The target is the antitoxin VbhA domain-containing protein from Hymenobacter, possibly just one domain of it.

Target sequence: MHFEAPPASMPVSDQQAWAKRLLQAEYISGISQEGAPLVTAATMRLLRRFVMGEFTLPEFMVLQNQRLRGW

Starting binder sequence: SEEEELEEELEEIILKAGGAKYFALEIVPKGKVKKPIRKLQKLVNKFVSLIEEIAEADIKEKKKKIKKLKKLAKKQNKEVKKILKMIKKEAQ

Backbone model:
């Protein structure tokens, strides 16, 4: 699938946070309806890190903006 | 808690902001959509700057800045709708 499952050792409380981030990432990427993701591979790589809990949703916005500033 | 409620409100604003999805698509500014895409890029820069300010702010300041963030999200949504209409029209 587009997002990997968490480590088997993940505590139950962290699983709830992971599930919330997964839904948010599916919404952002366009996966939730009618097919393949509508985003670039680079954006998907960053979203995967977000789903795994490496940073918060506000931090995702900052990191994505930094990546795109060179436009 | 009040802080948790503010954080959830912040996340909701970010998800509903049209700029977040536009960011994800990385649409290149060219042709008829060049101007509105550049305007959207500026709005998103202000939006992200404000997100950084919210991260450093106390609860009182967070509330004020979150209201401002909502207004920026609405402006983003207007530009995204404009861009999508222009893209659909050009494809026909």
């Amino acid at each position: 699938m587009h997002f990997e499952a968490p480590p088997a050792s993940m505590p139950v409380s962290d699983q709830q946070a992971w599930a919330k981030r997964l839904l948010q990432a599916e919404y952002i990427s366009g996966i939730s309806q009618e097919g393949a993701p509508l985003v670039t591979a680079a954006t998907m790589r960053l979203l995967r890190r977000f789903v795994m809990g490496e940073f918060t949703l506000p931090e995702f916005m900052v990191l994505q903006n930094q990546r795109l500033r060179g436009w | 808690s009040e802080e948790e409620e503010l954080e959830e409100e912040l996340e909701e604003i970010i998800l509903k902001a049209g700029g977040a999805k536009y960011f994800a698509l990385e649409i290149v500014p060219k042709g008829k959509v060049k101007k509105p895409i550049r305007k959207l890029q500026k709005l998103v820069n202000k939006f992200v700057s404000l997100i950084e300010e919210i991260a450093e702010a106390d609860i009182k300041e967070k509330k004020k800045k979150i209201k401002k963030l909502k207004k920026l999200a609405k402006k983003q949504n207007k530009e995204v709708k404009k861009i999508l209409k222009m893209i659909k029209k050009e494809a026909q």

All structures here are computer models, and every effect on binding is predicted from them rather than measured.

Step 1. In the starting binder, Leu15 of the first helix lies against the target's Gln24, Tyr27, Ile28 and Leu57, while Phe47 of the third helix rests on target Met61. What does L15E + F47L do?

Result: Predicted binding is weaker, so the starting design remains the incumbent, the best so far. Glu15 keeps target Gln24 and Tyr27 but loses Ile28 and Leu57, and Leu47 hardly reaches Met61. Both swaps give up hydrophobic contact, which probably accounts for the decline.

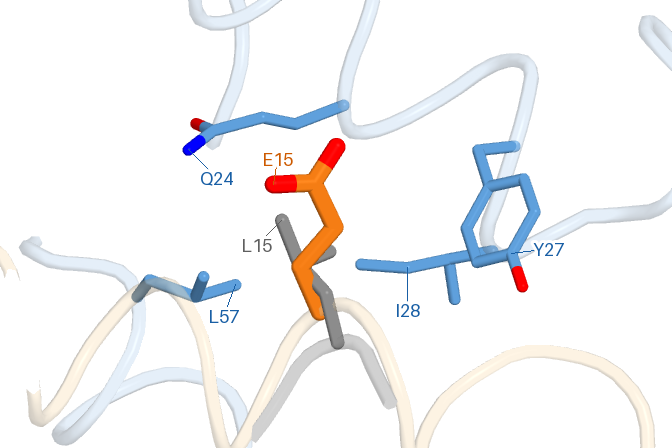
L15E beside target Gln24, Tyr27, Ile28 and Leu57, with the old side chain gray, the new one orange and target residues blue. In every panel, a dashed line is a polar contact in that particular model; only those that persist from model to model count as bonds in the text.

Step 2. Binder Ile27, in the second helix, and Ile37, in the third, only graze the target's Trp71. How does I27R + I37M fare?

Result: The pair is predicted to be helpful and is carried forward. Arg27 hydrogen-bonds to the backbone of target Leu38 and Val39 and leans on Thr40, while Met37 settles against Trp71. Binder Phe23 also gains target Ile28 and Phe60, and binder Ala24 gains Leu38. A long hydrogen-bond donor plausibly suits the exposed backbone of this target loop, though neither swap is tested alone.

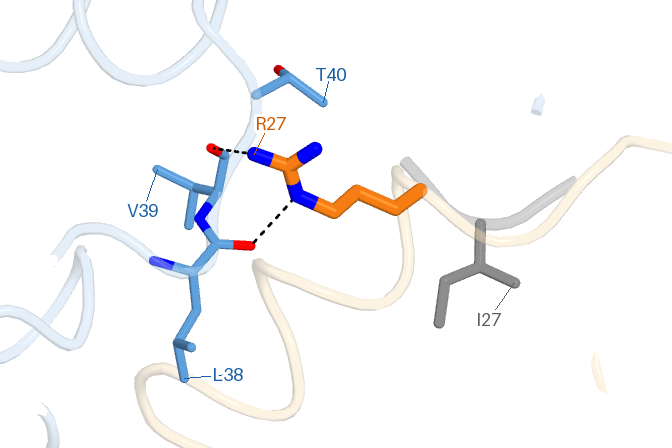
I27R near target Leu38, Val39 and Thr40, with the old binder overlaid on the new pose.

Step 3. Binder Leu10, in the first helix, touches target Pro58, and Val48, in the third, touches Val62 and Asn65. What follows from L10M + V48L?

Result: These swaps are predicted to be harmful. Met10 almost loses Pro58. Leu48 adds target Met61, but binder Phe47 and Ile51 lose that same residue, and binder Asn45 drops its hydrogen bond to Asn65. The larger leucine may be displacing its neighbors.

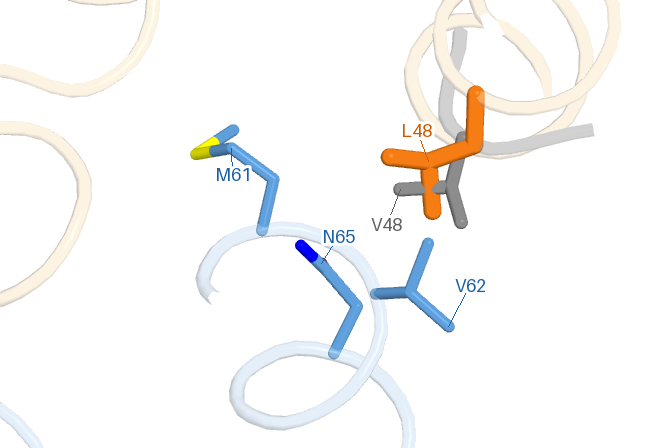
V48L with target Met61, Val62 and Asn65.

Step 4. Along the binder's third helix, Gln41 lies on target Trp71 and Asn45 hydrogen-bonds to target Asn65. What is the effect of Q41R + N45D?

Result: Predicted binding is stronger, and this design, which also holds I27R + I37M, becomes the incumbent. Arg41 lies against target Arg69, and Asp45 keeps the bond to Asn65. The contacts do not readily explain the gain. Aspartate may be a better acceptor or may benefit from the positive charge of Arg69, but no salt bridge appears.

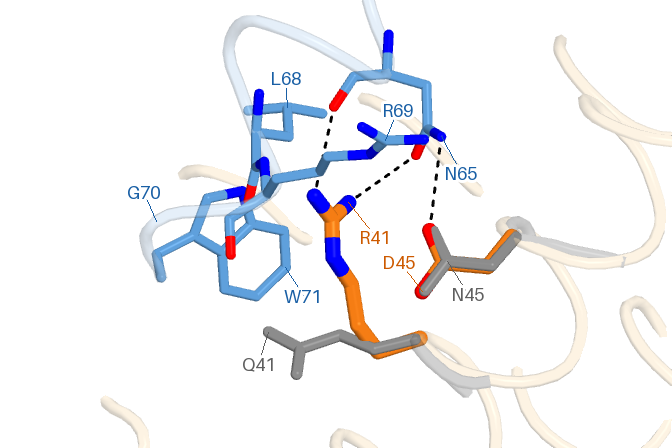
Q41R + N45D with target Asn65, Leu68, Arg69 and Trp71.

Step 5. Binder Glu26, in the second helix, hydrogen-bonds to target Thr40 and Thr43, forms a salt bridge with Arg67 and touches Leu68. Binder Leu10 sits on target Pro58. Where does L10K + E26D lead?

Result: Predicted binding is much weaker. Asp26 retains the polar links and adds one to the Thr40 backbone, but loses Leu68, while Lys10 scarcely meets Pro58. The hydrogen bonds from binder Glu11 to target Gln24 and from binder Ala20 to target Ile28 also vanish. Lysine is probably a poor cover for the nonpolar proline ring.

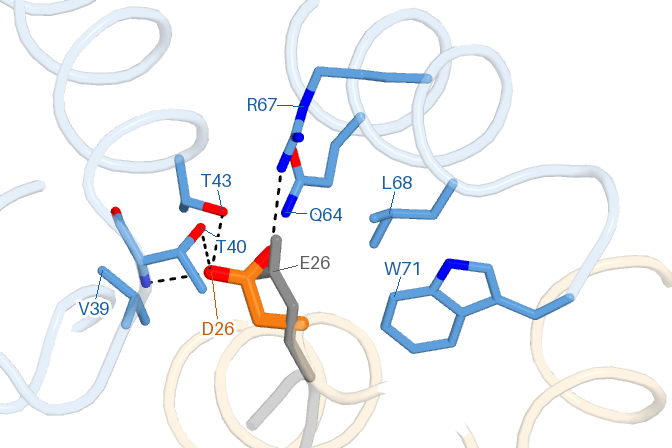
E26D among target Thr40, Thr43, Arg67 and Leu68.

Step 6. Ile14, in the binder's first helix, covers target Leu57, Pro58 and Met61, and binder Glu26 links to Thr40, Thr43 and Arg67. How does I14V + E26H compare with the incumbent?

Result: The combination is predicted to be damaging. Val14 keeps the same partners. His26 touches target Thr40, Leu68 and Trp71 but makes neither the hydrogen bonds nor the salt bridge. Losing the carboxylate is the likelier cause, although the smaller valine could contribute.

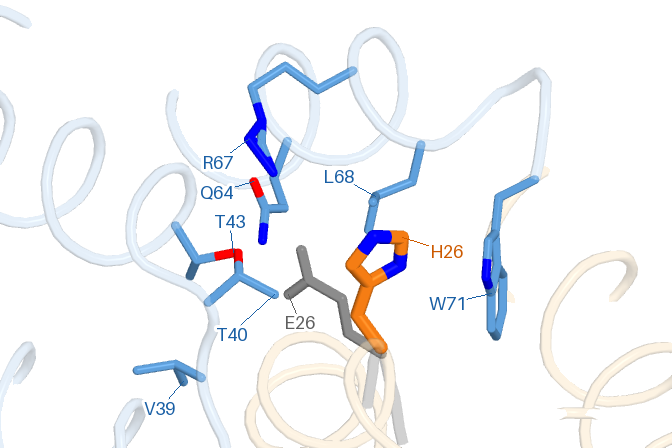
E26H with target Thr40, Thr43, Arg67, Leu68 and Trp71.

Step 7. Ala24, in the binder's second helix, nestles against target Leu38, and binder Asp45 hydrogen-bonds to target Asn65. What happens with A24I + D45K?

Result: Binding is predicted to weaken. Neither new side chain keeps a lasting contact with the target, though binder Leu25 picks up Trp71. Isoleucine may be too bulky for the alanine's place, and lysine brings a positive charge near target Arg69.

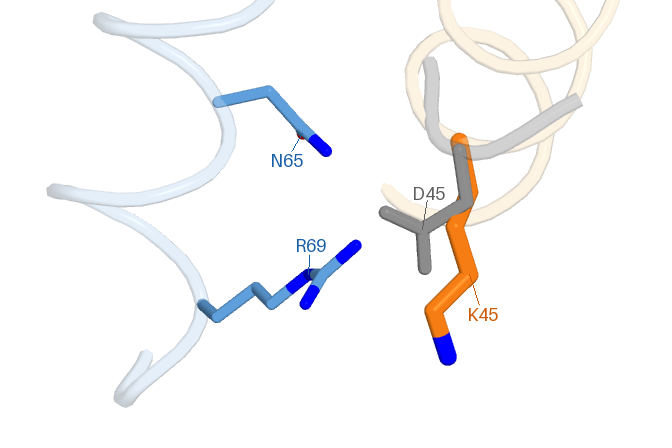
D45K near target Asn65 and Arg69.

Step 8. In the binder's second helix, Tyr22 brushes target Leu68, while Arg27 bonds to the backbone of Leu38 and Val39. What comes of Y22S + R27F?

Result: The incumbent stays, as predicted binding is weaker. Ser22 makes only faint contacts. Phe27 rests on target Pro37, but its ring cannot replace arginine's hydrogen bonds, a likely cost. Binder Phe23 also comes away from target Ile28 and Phe60.

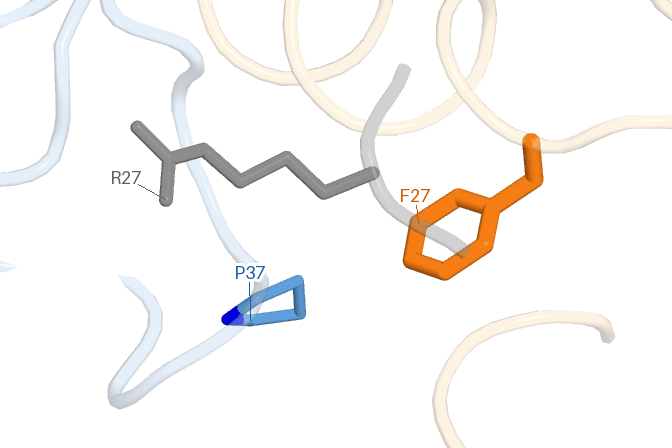
R27F beside target Pro37, with the old binder superimposed on the new pose.

Step 9. Binder Glu26 engages target Thr40, Thr43, Arg67 and Leu68, whereas Val44, in the third helix, only skims Asn65. What does E26D + V44L bring?

Result: The swaps are predicted to be harmful. Asp26 keeps all of glutamate's contacts and Leu44 sits more fully on target Asn65, so the contacts leave this outcome unexplained. Aspartate also features in step 5, and its shorter reach may strain the same bonds.

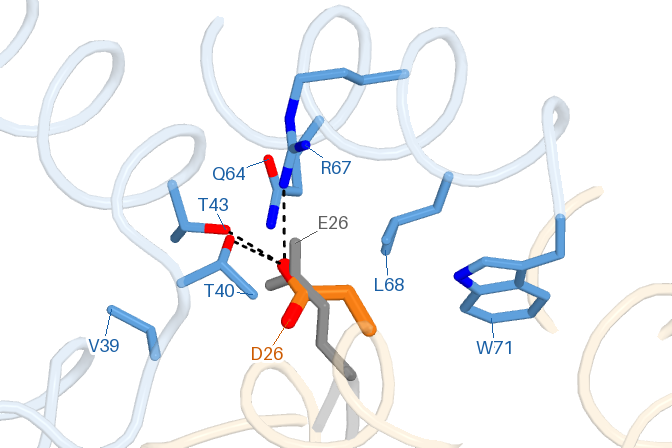
E26D facing target Thr40, Thr43, Arg67 and Leu68.

Step 10. Binder Ile14 lies over target Leu57, Pro58 and Met61, and Ala20, in the second helix, shares a backbone-to-backbone hydrogen bond with target Ile28. How does I14M + A20M turn out?

Result: Predicted binding falls sharply. Met20 reaches target Ile28, Leu57, Phe60 and Met61, but the backbone bond is gone and Met14 loses Met61. Binder Leu10 and Glu11 let go of target Pro58 and Leu57, respectively. The added bulk may wedge the first helix away.

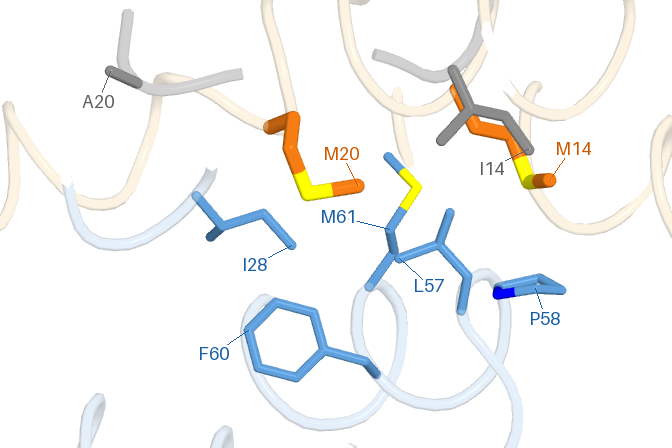
A20M + I14M with target Ile28, Leu57, Pro58, Phe60 and Met61, the old binder overlaid on the new pose.

Step 11. Binder Ile14 contacts target Leu57, Pro58 and Met61, and Lys30, in a binder loop, lies along target Trp71. What is the prediction for I14F + K30M?

Result: This pair is predicted to be highly damaging. Phe14 keeps isoleucine's partners, while Met30 hardly meets Trp71. Binder Leu10, Ile51 and Glu52 lose target Pro58, Met61 and Val62, respectively, suggesting that the large ring crowds a patch shared by the first and third helices.

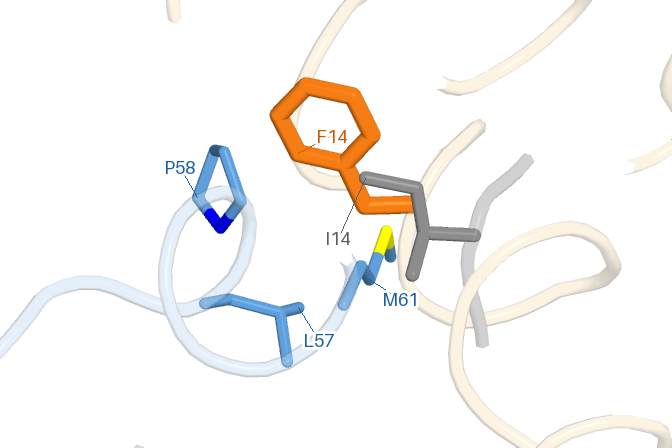
I14F against target Leu57, Pro58 and Met61.

Step 12. Binder Arg27 grips the target loop from Leu38 to Thr40, and binder Arg41 rests on target Arg69. What does R27P + R41F do?

Result: Predicted binding is far weaker. Phe41 finds target Trp71, but Pro27 has no stable contact with the target. Proline cannot donate hydrogen bonds and may also distort the second helix, making it the more likely culprit.

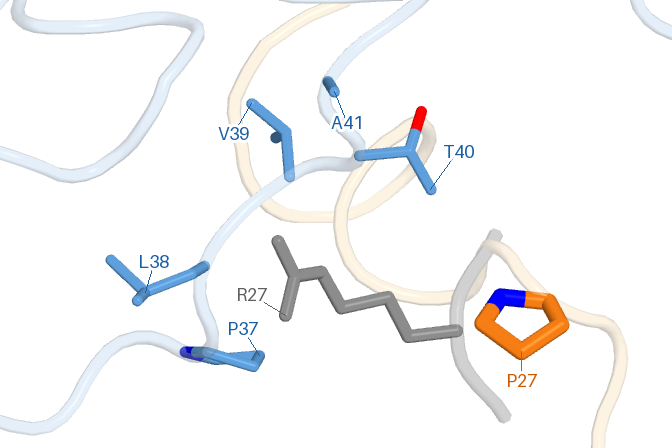
R27P by target Pro37, Leu38, Val39 and Thr40.

Step 13. Leu25, in the binder's second helix, grazes target Trp71, and binder Asp45 bonds to target Asn65. How does L25N + D45S fare?

Result: The swaps are predicted to be very harmful, and the binder shifts on the target. Asn25 meets target Leu38, Ser45 is only just in touch with Asn65, and binder Ala20 and Phe23 lose their links to target Ile28. Serine may be too short to hold Asn65, and the lost leucine may have steadied the binder's fold.

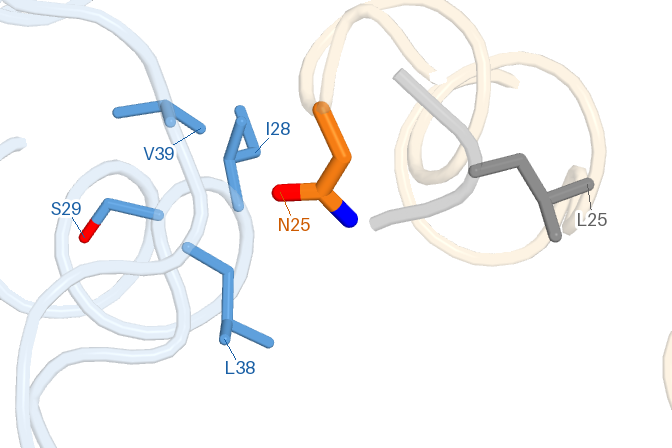
L25N near target Ile28, Ser29, Leu38 and Val39, with the old binder laid over the new pose.

Step 14. Binder Ala24 touches target Leu38, and binder Arg41 touches target Arg69. What follows from A24V + R41I?

Result: Predicted binding is weaker. Ile41 trades Arg69 for target Trp71, while Val24 holds no consistent contact, and binder Ala20 loses its backbone bond to target Ile28. Together with Ile24 in step 7, this suggests that branched side chains fit poorly at position 24.

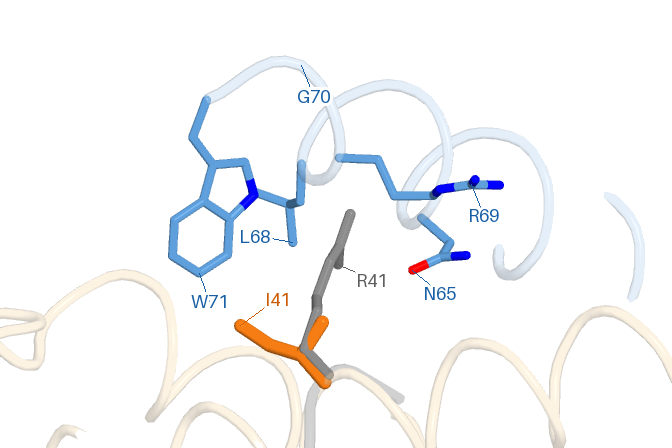
R41I with target Asn65, Leu68, Arg69 and Trp71.

Step 15. Binder Ala20 bonds through its backbone to target Ile28, and binder Arg27 bonds to the backbone of target Leu38 and Val39. Where does A20G + R27N lead?

Result: A large loss of binding is predicted. Gly20 merely skirts target Ile28 and Ile31, without the bond. Asn27 keeps the bond to Leu38 but gives up Val39 and Thr40. Asparagine is probably too short to span the loop, and glycine may loosen the helix.

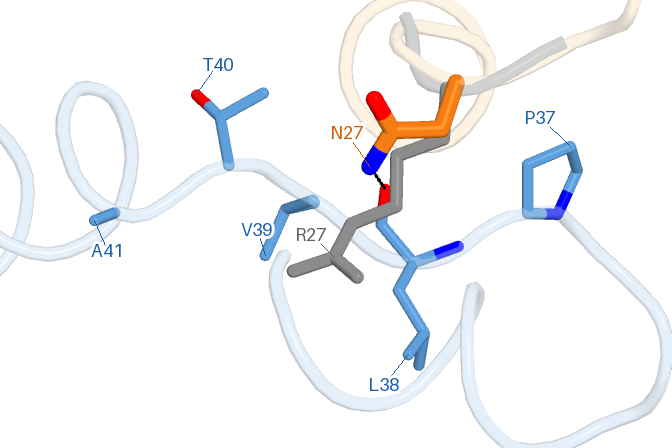
R27N beside target Leu38, Val39 and Thr40.

Step 16. Binder Glu26 ties together target Thr40, Thr43 and Arg67, while binder Arg41 lies against target Arg69. What is the effect of E26Q + R41Q?

Result: These swaps are predicted to be damaging. Gln26 retains only target Leu68, Gln41 has little contact with Arg69, and binder Arg27 loses its bond to Leu38. Glutamine is about the size of glutamate, so the missing polar links point to the importance of the negative charge.

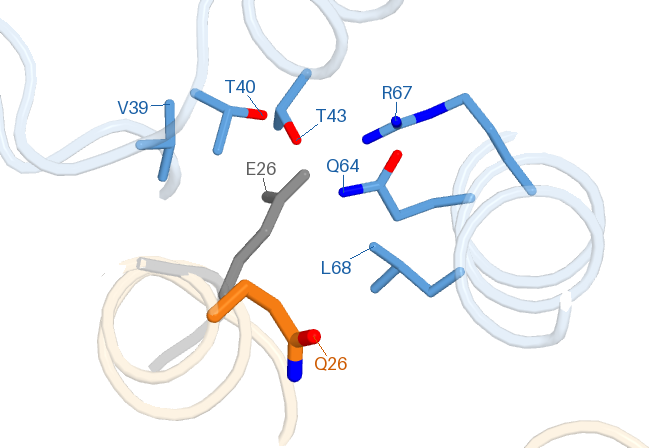
E26Q among target Thr40, Thr43, Arg67 and Leu68.

Step 17. Phe23, in the binder's second helix, sits among target Ile28, Phe60, Met61 and Gln64, and Glu52, in the third, touches Val62. How does F23L + E52Q compare?

Result: Binding is predicted to be weaker. Gln52 still touches Val62. Leu23 keeps target Met61 and Gln64, gaining Asn65, Leu68 and a backbone hydrogen bond with Gln64, but leaves Ile28 and Phe60. The bonds from binder Ala20 to target Ile28 and from binder Arg27 to target Leu38 also break. The aromatic ring probably helps seat the second helix.

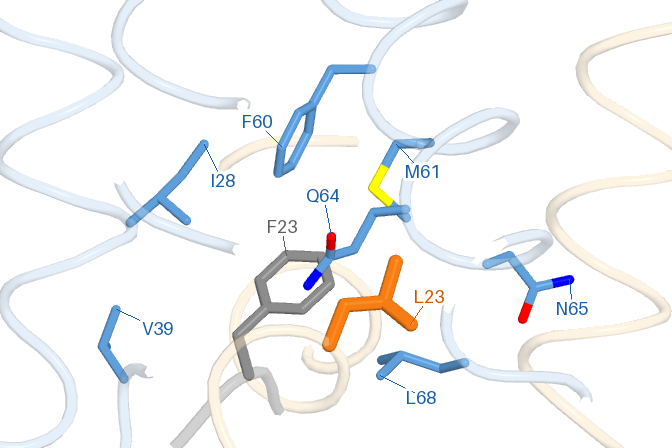
F23L with target Ile28, Phe60, Met61, Gln64, Asn65 and Leu68.

The best design overall is the incumbent from step 4, carrying I27R + I37M + Q41R + N45D. Its modelled interface is well defined, and its predicted binding is stronger than that of the starting binder.

Final binder sequence: SEEEELEEELEEIILKAGGAKYFALERVPKGKVKKPMRKLRKLVDKFVSLIEEIAEADIKEKKKKIKKLKKLAKKQNKEVKKILKMIKKEAQ

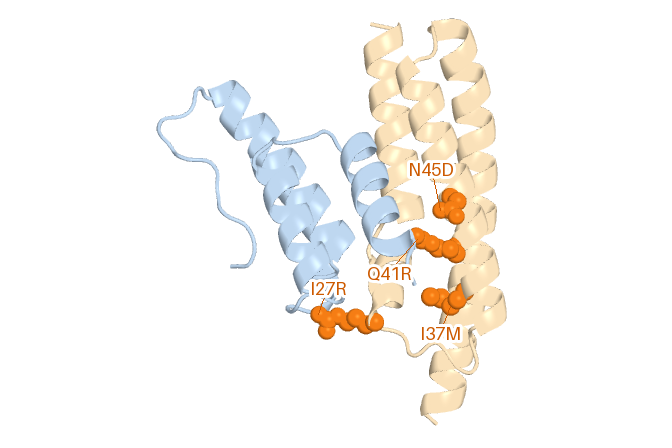
The final complex, with the target pale blue, the binder pale orange and side chains that differ from the start as orange spheres.

Because every step pairs two swaps, the preferences at single positions are inferences. The predictions favor a snug hydrophobic cover for the target's Ile28, Leu57, Pro58, Phe60, Met61 and Val62, supplied by binder Leu10, Ile14, Leu15, Phe23, Phe47, Val48 and Ile51. Designs that put a charge at position 10 or 15, or add bulk at 14 or 48, fare worse. Alanine is favored at binder positions 20 and 24, where the second helix closely approaches target Ile28 and Leu38.

Around that core, the predictions favor glutamate at binder position 26 for target Thr40, Thr43 and Arg67, arginine at 27 for the backbone of Leu38 and Val39, and aspartate at 45 for Asn65, together with arginine at 41 beside Arg69. Binder Glu11 adds a salt bridge to target Lys20, and binder Lys30 covers Trp71. The modelled results argue against shortening or neutralizing Glu26, replacing Arg27 with a shorter or nonpolar residue, and gaining new contacts at the expense of those already in place.